Substitutions in a nanobody against a Stackebrandtia DUF2470 domain-containing protein

The target was a DUF2470 domain-containing protein from Stackebrandtia.

Target sequence: MSNPFTPEVIAAITRHMNHDHGEDTLLICRGVGGHPDATAATMDTFDGDGADFTATVGGSPTTLRIPWSRPLTQRAEVRPEIVRIFHESRAKLGLAD

Starting nanobody, numbered sequentially along the chain: QVQLQESGGGLVQPGGSLRLSCAASGRTFSRFIASWFRQAPGKEREFVAVADLADDVAFYADSVQGRFTVSRDDAKNTVYLQMNSLKPEDTAVYYCAILTDSDSLLGFSYWGQGTQVTVSS

Computed backbone of the complex, before any changes:
């Protein structure tokens, strides 16, 4: 049940996604997250099994969870897995890489 | 500046194997995320694999999971894509790309020119 990631690691990664990659976070929620009409998104938190996001859909907040492709236990796994999810989301939306 | 050069492509029969190389020049990286993409004729470029090779971490597109493996040789500043059990649908130009030690998580700073892989009997 315990989260393998410390609060410090979670805060660093979510802050980076929200402050530096807000458009990428939005694309993830639009694609893999299943809300193609979302207009804004934040990455809220994550654990060993997935990540939780809030997307703005029709002007209202909608929470969603995206599972990892496999359980993660190391900080070094999170960044590559987010990159994988991002490209899967772009493919679902018909966007070129 | 960094330059990437892919090599190792070619013609191979279904079920065969190839190893692609992506050599980086210009500077040595202490840490980077390496990715492979491919583009088949008339199709959009698609994701193949991503790895943080300093920590031996890799993730793959579903279509290649279990058949392709990313690795590196730090001494040669080179990233590899080992492709096994090749299928005709793996036919594409393969590109490598890297994220360097910048703060960007999702922007690839450098791209190679591509190497052709053709799987045909």
């Amino acid at each position: 049940m315990s989260n393998p990631f410390t609060p410090e690691v979670i805060a660093a990664i979510t802050r980076h996604m929200n402050h530096d990659h807000g458009e990428d976070t939005l694309l993830i929620c639009r694609g893999v997250g299943g809300h193609p009409d979302a207009t804004a998104a934040t990455m809220d938190t994550f654990d060993g099994d997935g990540a939780d996001f809030t997307a703005t859909v029709g002007g209202s907040p909608t929470t969603l969870r995206i599972p990892w492709s496999r359980p993660l236990t190391q900080r070094a796994e999170v960044r590559p897995e987010i990159v994988r999810i991002f490209h899967e989301s772009r493919a679902k939306l018909g966007l070129a890489d | 500046q960094v330059q990437l050069q892919e090599s190792g492509g070619g013609l191979v029969q279904p079920g065969g194997s190839l190893r692609l190389s992506c050599a980086a020049s210009g500077r040595t990286f202490s840490r980077f995320i390496a990715s492979w993409f491919r583009q088949a004729p008339g199709k959009e470029r698609e994701f193949v694999a991503v790895a943080d090779l300093a920590d031996d971490v890799a993730f793959y597109a579903d279509s290649v999971q279990g058949r392709f493996t990313v690795s590196r040789d730090d001494a040669k500043n080179t990233v590899y894509l080992q492709m096994n059990s090749l299928k005709p649908e793996d036919t594409a130009v393969y590109y490598c790309a890297i994220l360097t030690d910048s703060d960007s998580l999702l922007g690839f700073s450098y791209w190679g020119q591509g190497t052709q892989v053709t799987v045909s009997s």

All structures and binding effects described here came from computation rather than measurement.

Round 1 tested D103E in CDR3, where the aspartate grazed target H16 and H21. In this binder, the substitution was predicted to reduce binding, and the starting design remained the reference. No reliable pose emerged, so the cost of the longer side chain went unexplained.

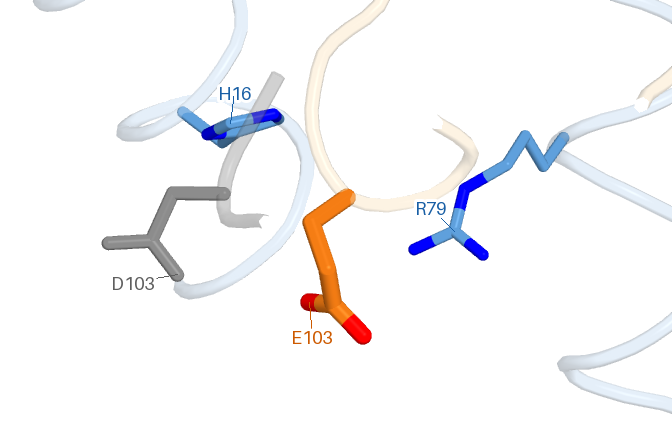
D103E near target H16 and R79, with the old side chain gray, the new one orange and target residues blue. Dashes in these pictures mark polar contacts in a single prediction; some don't hold up in repeat predictions, and the text doesn't count them.

Round 2 tested R31K/L105Y. In CDR1, R31 brushed target A76, while L105 in CDR3 lay against target H16, M17, H21 and R79. With both substitutions, engagement was expected to be preserved, and the reference stood. K31 had no stable partner. Y105 kept the leucine's neighbors, its backbone hydrogen bond moving from target H21 to R79, which suggested room for a ring but no clear benefit.

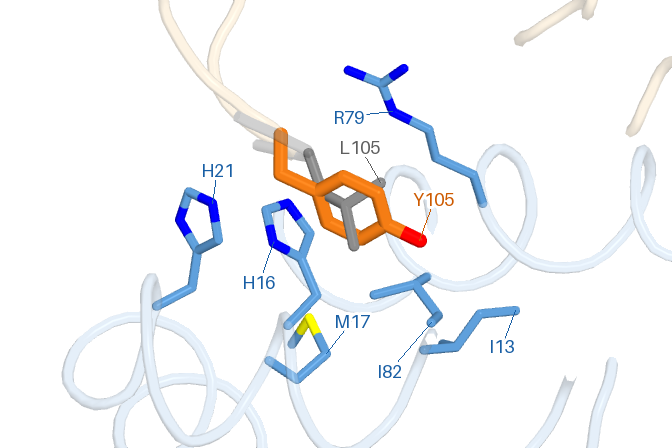
L105Y among target H16, M17, H21 and R79.

Round 3 introduced L105F/L106A. Beside L105, binder L106 occupied a largely hydrophobic patch formed by target M17, H21, D24, I82, V83 and F86. The computed verdict was an improved binder, which became the reference. F105 took over that patch and made a backbone hydrogen bond to target D24, while A106 rested on target F86 and R90. The ring may have filled the site better once its neighbor was small, although neither substitution was tested alone.

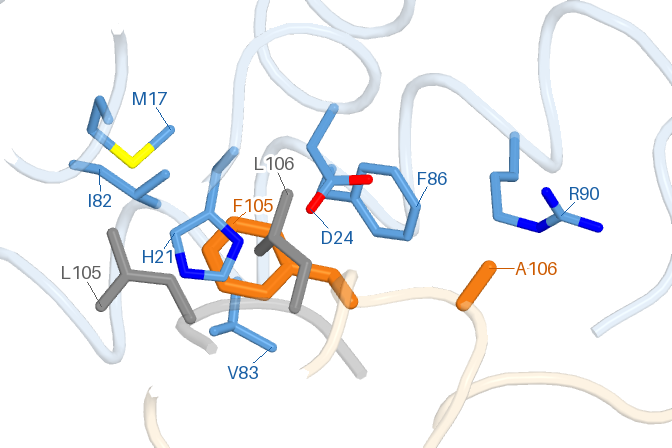
L105F/L106A with target M17, H21, D24, I82, V83, F86 and R90, the old binder overlaid on the new pose.

Round 4 tested F105H, replacing the phenylalanine in that patch. In terms of predicted binding, this was a large step backward from the reference. The pose shifted, and H105 retained only target H21. The smaller, more polar ring was probably a poor match for the methionine, isoleucine, valine and phenylalanine lining the site.

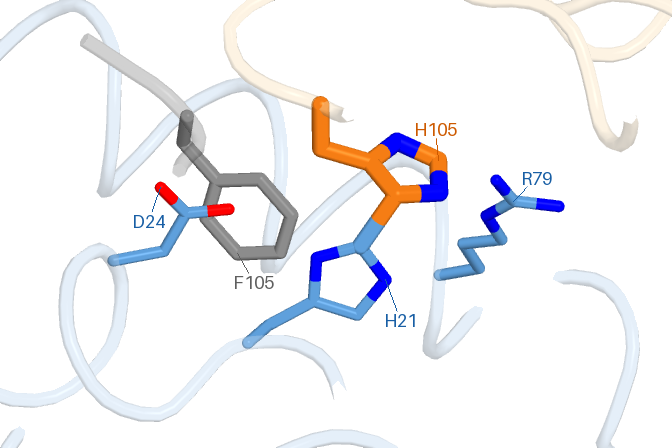
F105H with target H21, D24 and R79, the old binder overlaid on the new pose.

Round 5 made I33Y in CDR1, where the isoleucine leaned on target R79. The substitution left modelled binding essentially unaltered and was not retained. Y33 reached target P80 as well, and binder D101 gained a backbone hydrogen bond with target R79, but these additions brought no evident advantage.

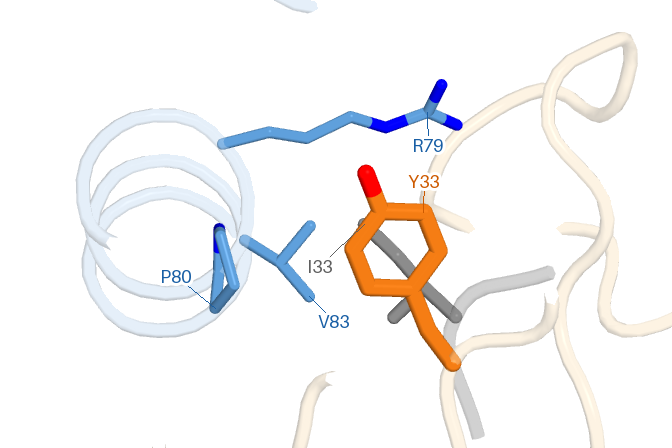
I33Y beside target R79, P80 and V83.

Round 6 tested F59L in CDR2, where the phenylalanine nestled among target R70, L72, E77, P80, E81 and R84. With leucine there, engagement was expected to be severely impaired, and the reference was kept. The variant could not be placed reliably on the target. Hydrophobicity alone seemed insufficient, perhaps because a broad, flat ring was needed to span these residues.

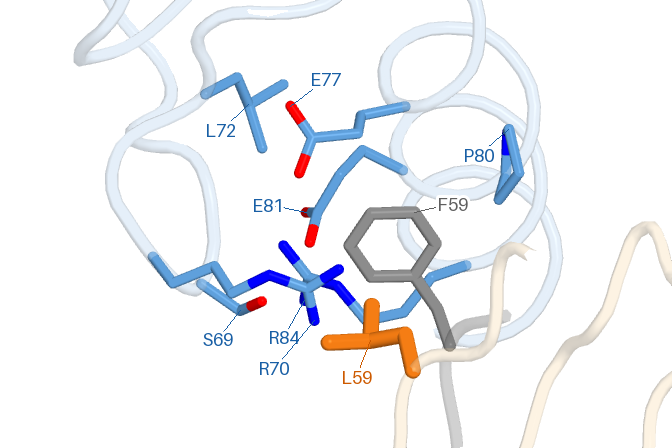
F59L among target R70, L72, E77, P80, E81 and R84.

Round 7 combined I33Y/L99E. I33 contacted target R79, and L99 in CDR3 lightly touched target R79 and V83. The predicted verdict was an impaired binder, which was set aside. Y33 lay against target R79 and P80 and hydrogen-bonded to the arginine, whereas E99 only skimmed target V83 and H87. Since I33Y alone had been neutral, the likely cause was the glutamate, an unpaired charge beside a nonpolar valine.

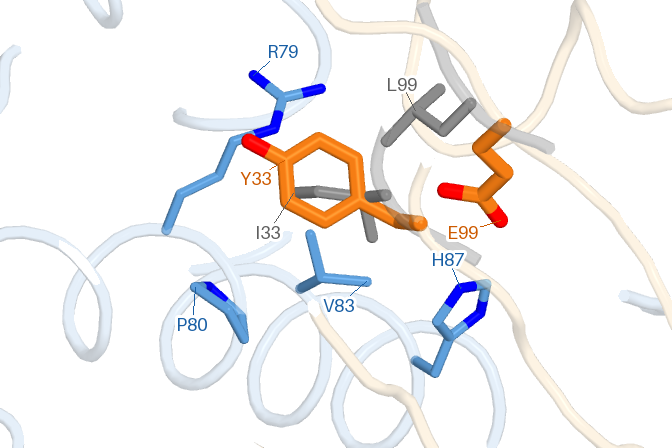
I33Y/L99E with target R79, P80, V83 and H87.

Round 8 combined I33Y/A106G, replacing the isoleucine on target R79 and the alanine on target F86 and R90. For computed binding, the pair was an improvement and became the reference. Y33 covered target R79 and P80, and G106 made only glancing contact with target F86 and H87. Binder L99 now packed against target V83, and binder D101 gained a backbone hydrogen bond with target R79. Comparison with round 5 implicated the glycine, alone or together with the tyrosine, possibly because its flexibility let CDR3 settle more favorably.

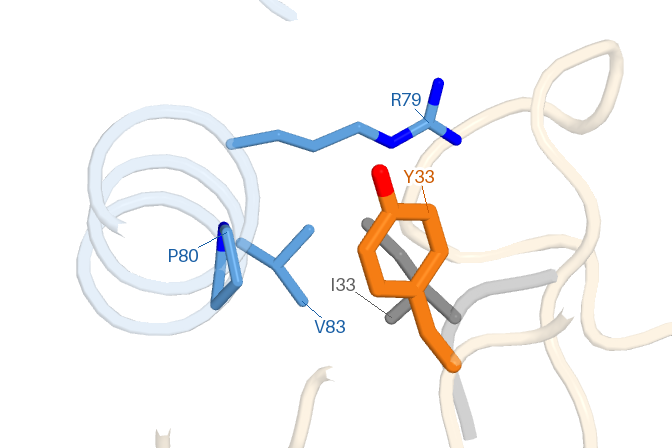
I33Y with target R79, P80 and V83.

Round 9 tested D55S in CDR2, where the aspartate rested on target A76. In this binder, the substitution was not predicted to alter binding, and D55 stayed. The shorter serine scarcely reached the alanine, and binder L99 lost its packing on target V83. Position 55 appeared to contribute little.

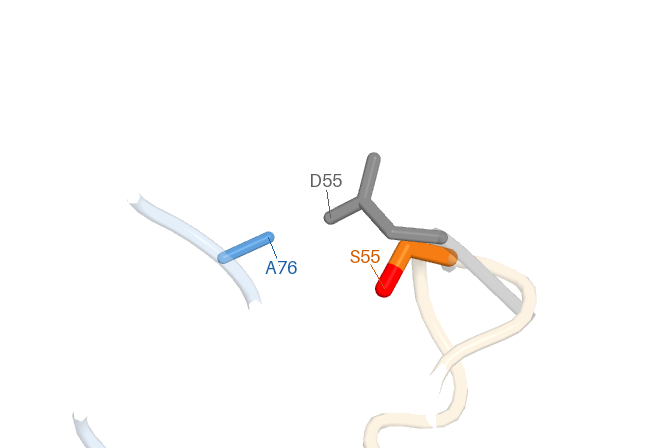
D55S next to target A76.

Round 10 tested F59I/D101G. F59 sat in its site around target L72 and P80, and D101 in CDR3 held target R79 through a salt bridge and a backbone hydrogen bond. If the binder took on both, its engagement was expected to be greatly impaired, so neither was kept. No dependable pose was obtained. Loss of the ring, the charge pair or both could have been responsible.

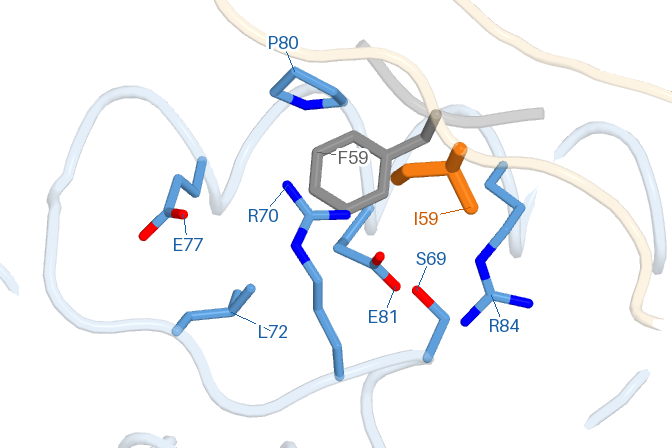
F59I among target R70, L72, E77, P80, E81 and R84.

Round 11 made L99Y/T100G in CDR3, where L99 met target V83 and T100 formed a backbone hydrogen bond with target R79. The modelled verdict was a much poorer binder, leaving the reference in place. Y99 only brushed target R79 and V83, although G100 kept the backbone bond and binder D101 added others with target H16 and H21. A poorly fitting tyrosine or an overly loose loop may have outweighed those bonds.

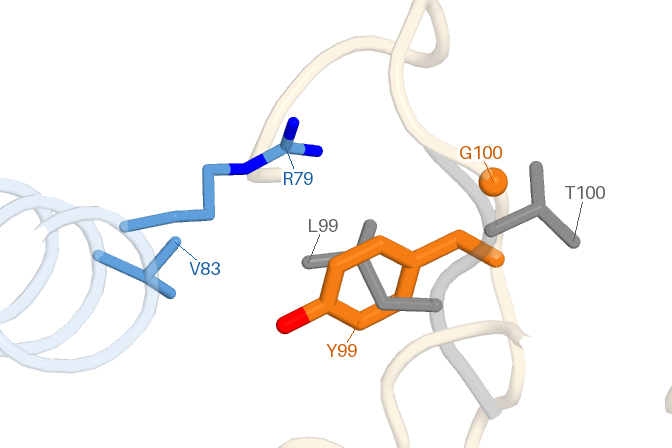
L99Y/T100G near target R79 and V83.

Round 12 tested Y33E/S104Y. Y33 lay on target R79 and P80, and S104 in CDR3 hydrogen-bonded to target D24. In predicted binding, the pair fell far behind the reference. E33 formed a salt bridge with target R79 but left P80, and Y104 met target H16, M17 and R79. Binder L99 lost its packing on target V83, and binder T100 and D101 lost their backbone bonds with the arginine. The new contacts apparently came at the expense of the existing CDR3 arrangement, though the two effects could not be separated.

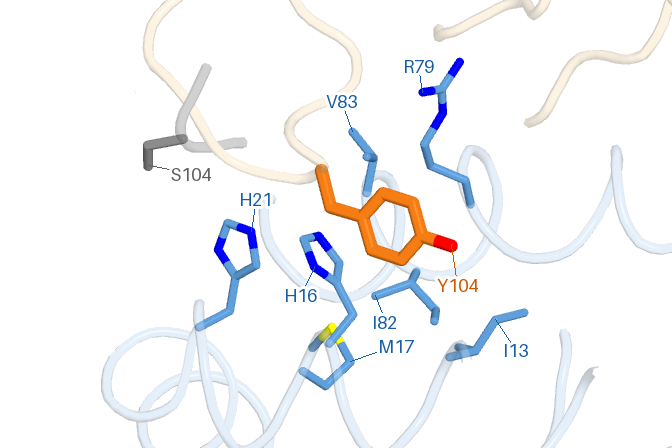
S104Y with target H16, M17, H21 and R79, the old binder overlaid on the new pose.

Round 13 tested F108Y in CDR3, where the phenylalanine just reached target H87. The substitution was predicted to boost binding, and the variant became the reference. Y108 hydrogen-bonded to the histidine, presumably through its added hydroxyl. This seemed to outweigh the loss of bonds from binder T100 and S104 to target R79 and D24, respectively.

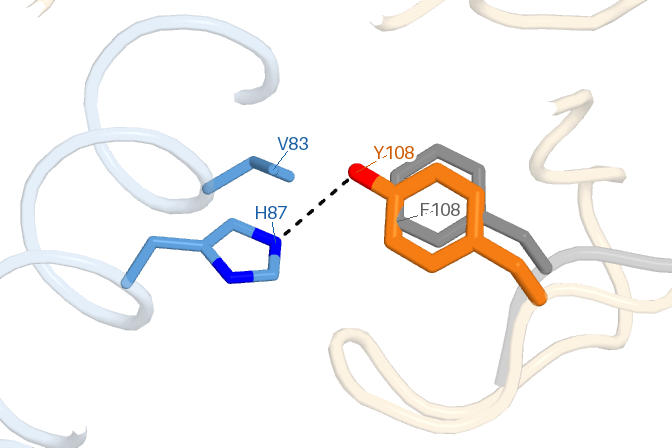
F108Y beside target V83 and H87.

Round 14 tested R31E/L99E, replacing the arginine that grazed target A76 and the leucine on target V83. With these substitutions, engagement was expected to be sharply impaired, and both were dropped. E31 found no lasting contact. E99 formed a salt bridge with target R79, while binder D101 lost both its links to that arginine and binder F105 lost a backbone bond with target H87. The acids at 99 and 101 may have competed for one partner.

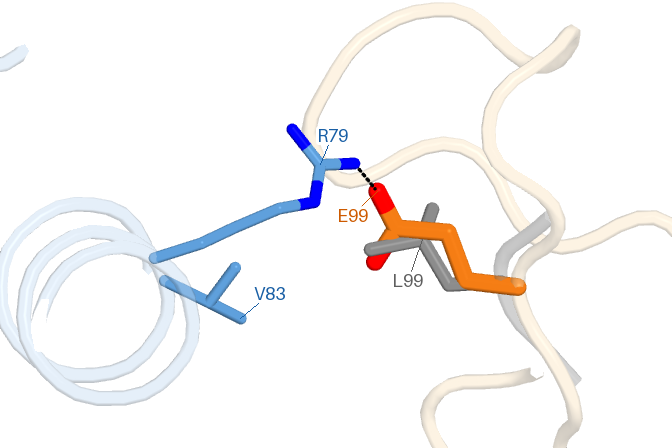
L99E near target R79 and V83.

Round 15 combined D55S/L99E, at the residues resting on target A76 and V83. The computed verdict was a heavily impaired binder, and the reference held. S55 hardly met target A76, and E99 again paired with target R79 as the same D101 and F105 bonds disappeared. A new hydrogen bond from framework R45 to the backbone of target D97 did not compensate. The earlier neutrality of D55S pointed to the glutamate.

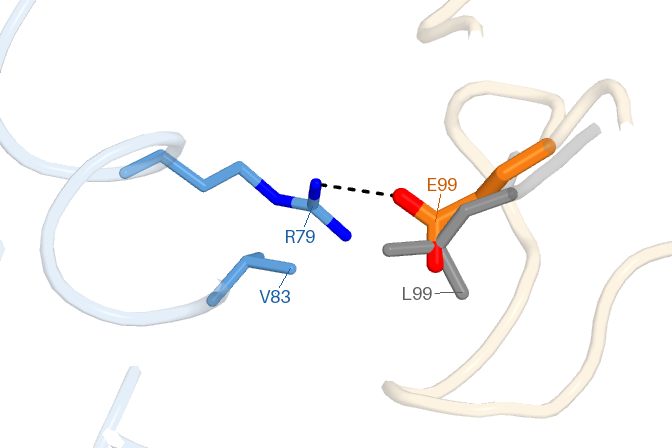
L99E with target R79 and V83.

Round 16 tested F59K/T100Q. F59 filled its site around target L72 and P80, while T100 only skimmed target R79. In terms of modelled binding, this was a large step backward from the reference. K59 formed a salt bridge with target E77 but gave up target R70 and L72, and Q100 remained marginal. Although not isolated here, the lysine fitted the inference that this site needed a ring more than a complementary charge.

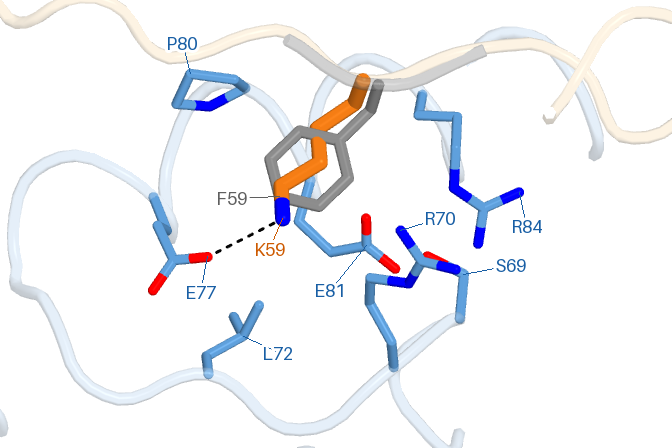
F59K among target R70, L72, E77, P80, E81 and R84.

Round 17 tested L99E alone, replacing the leucine against target V83. In this binder, it was predicted to reduce binding greatly and was not adopted. E99 again took target R79 from binder D101, and binder F105 lost its backbone bond with target H87. The glutamate was thus sufficient for a large loss, probably because it sacrificed nonpolar packing and disturbed the loop merely to exchange one salt bridge for another.

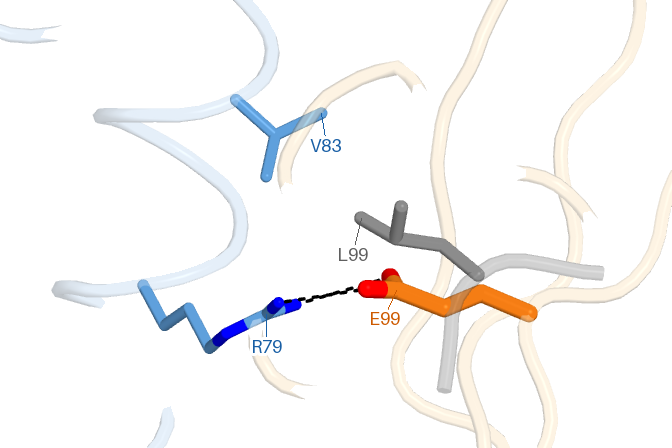
L99E beside target R79 and V83.

The best design was that of round 13, carrying I33Y/L105F/L106G/F108Y relative to the start. It was predicted to bind far better than the starting nanobody, and its interface was modelled with confidence.

Final sequence: QVQLQESGGGLVQPGGSLRLSCAASGRTFSRFYASWFRQAPGKEREFVAVADLADDVAFYADSVQGRFTVSRDDAKNTVYLQMNSLKPEDTAVYYCAILTDSDSFGGYSYWGQGTQVTVSS

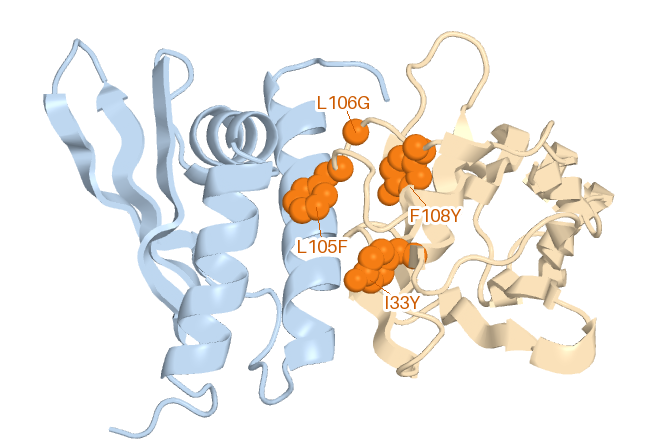
The final complex, with the target pale blue, the binder pale orange and side chains that differ from the start as orange spheres.

Overall, the predictions favored two phenylalanine anchors on the binder: F59 among target R70, L72, E77, P80, E81 and R84, and F105 in the patch around target M17, I82, V83 and F86, followed by glycine at binder position 106. They also favored a hydrogen-bonding tyrosine at 108 for target H87, leucine at 99 for target V83, and aspartate at 101 as the acidic partner of target R79. Binder Y33 covered target R79 and P80 but gave no gain alone, and position 55 tolerated serine. Binder F37, F47, V50 and V57 supplied further packing and were never varied. The predictions disfavored variants with a nonaromatic residue at 59, histidine at 105, or glutamate at 99 or 103, as well as those that gained a salt bridge at the cost of established packing.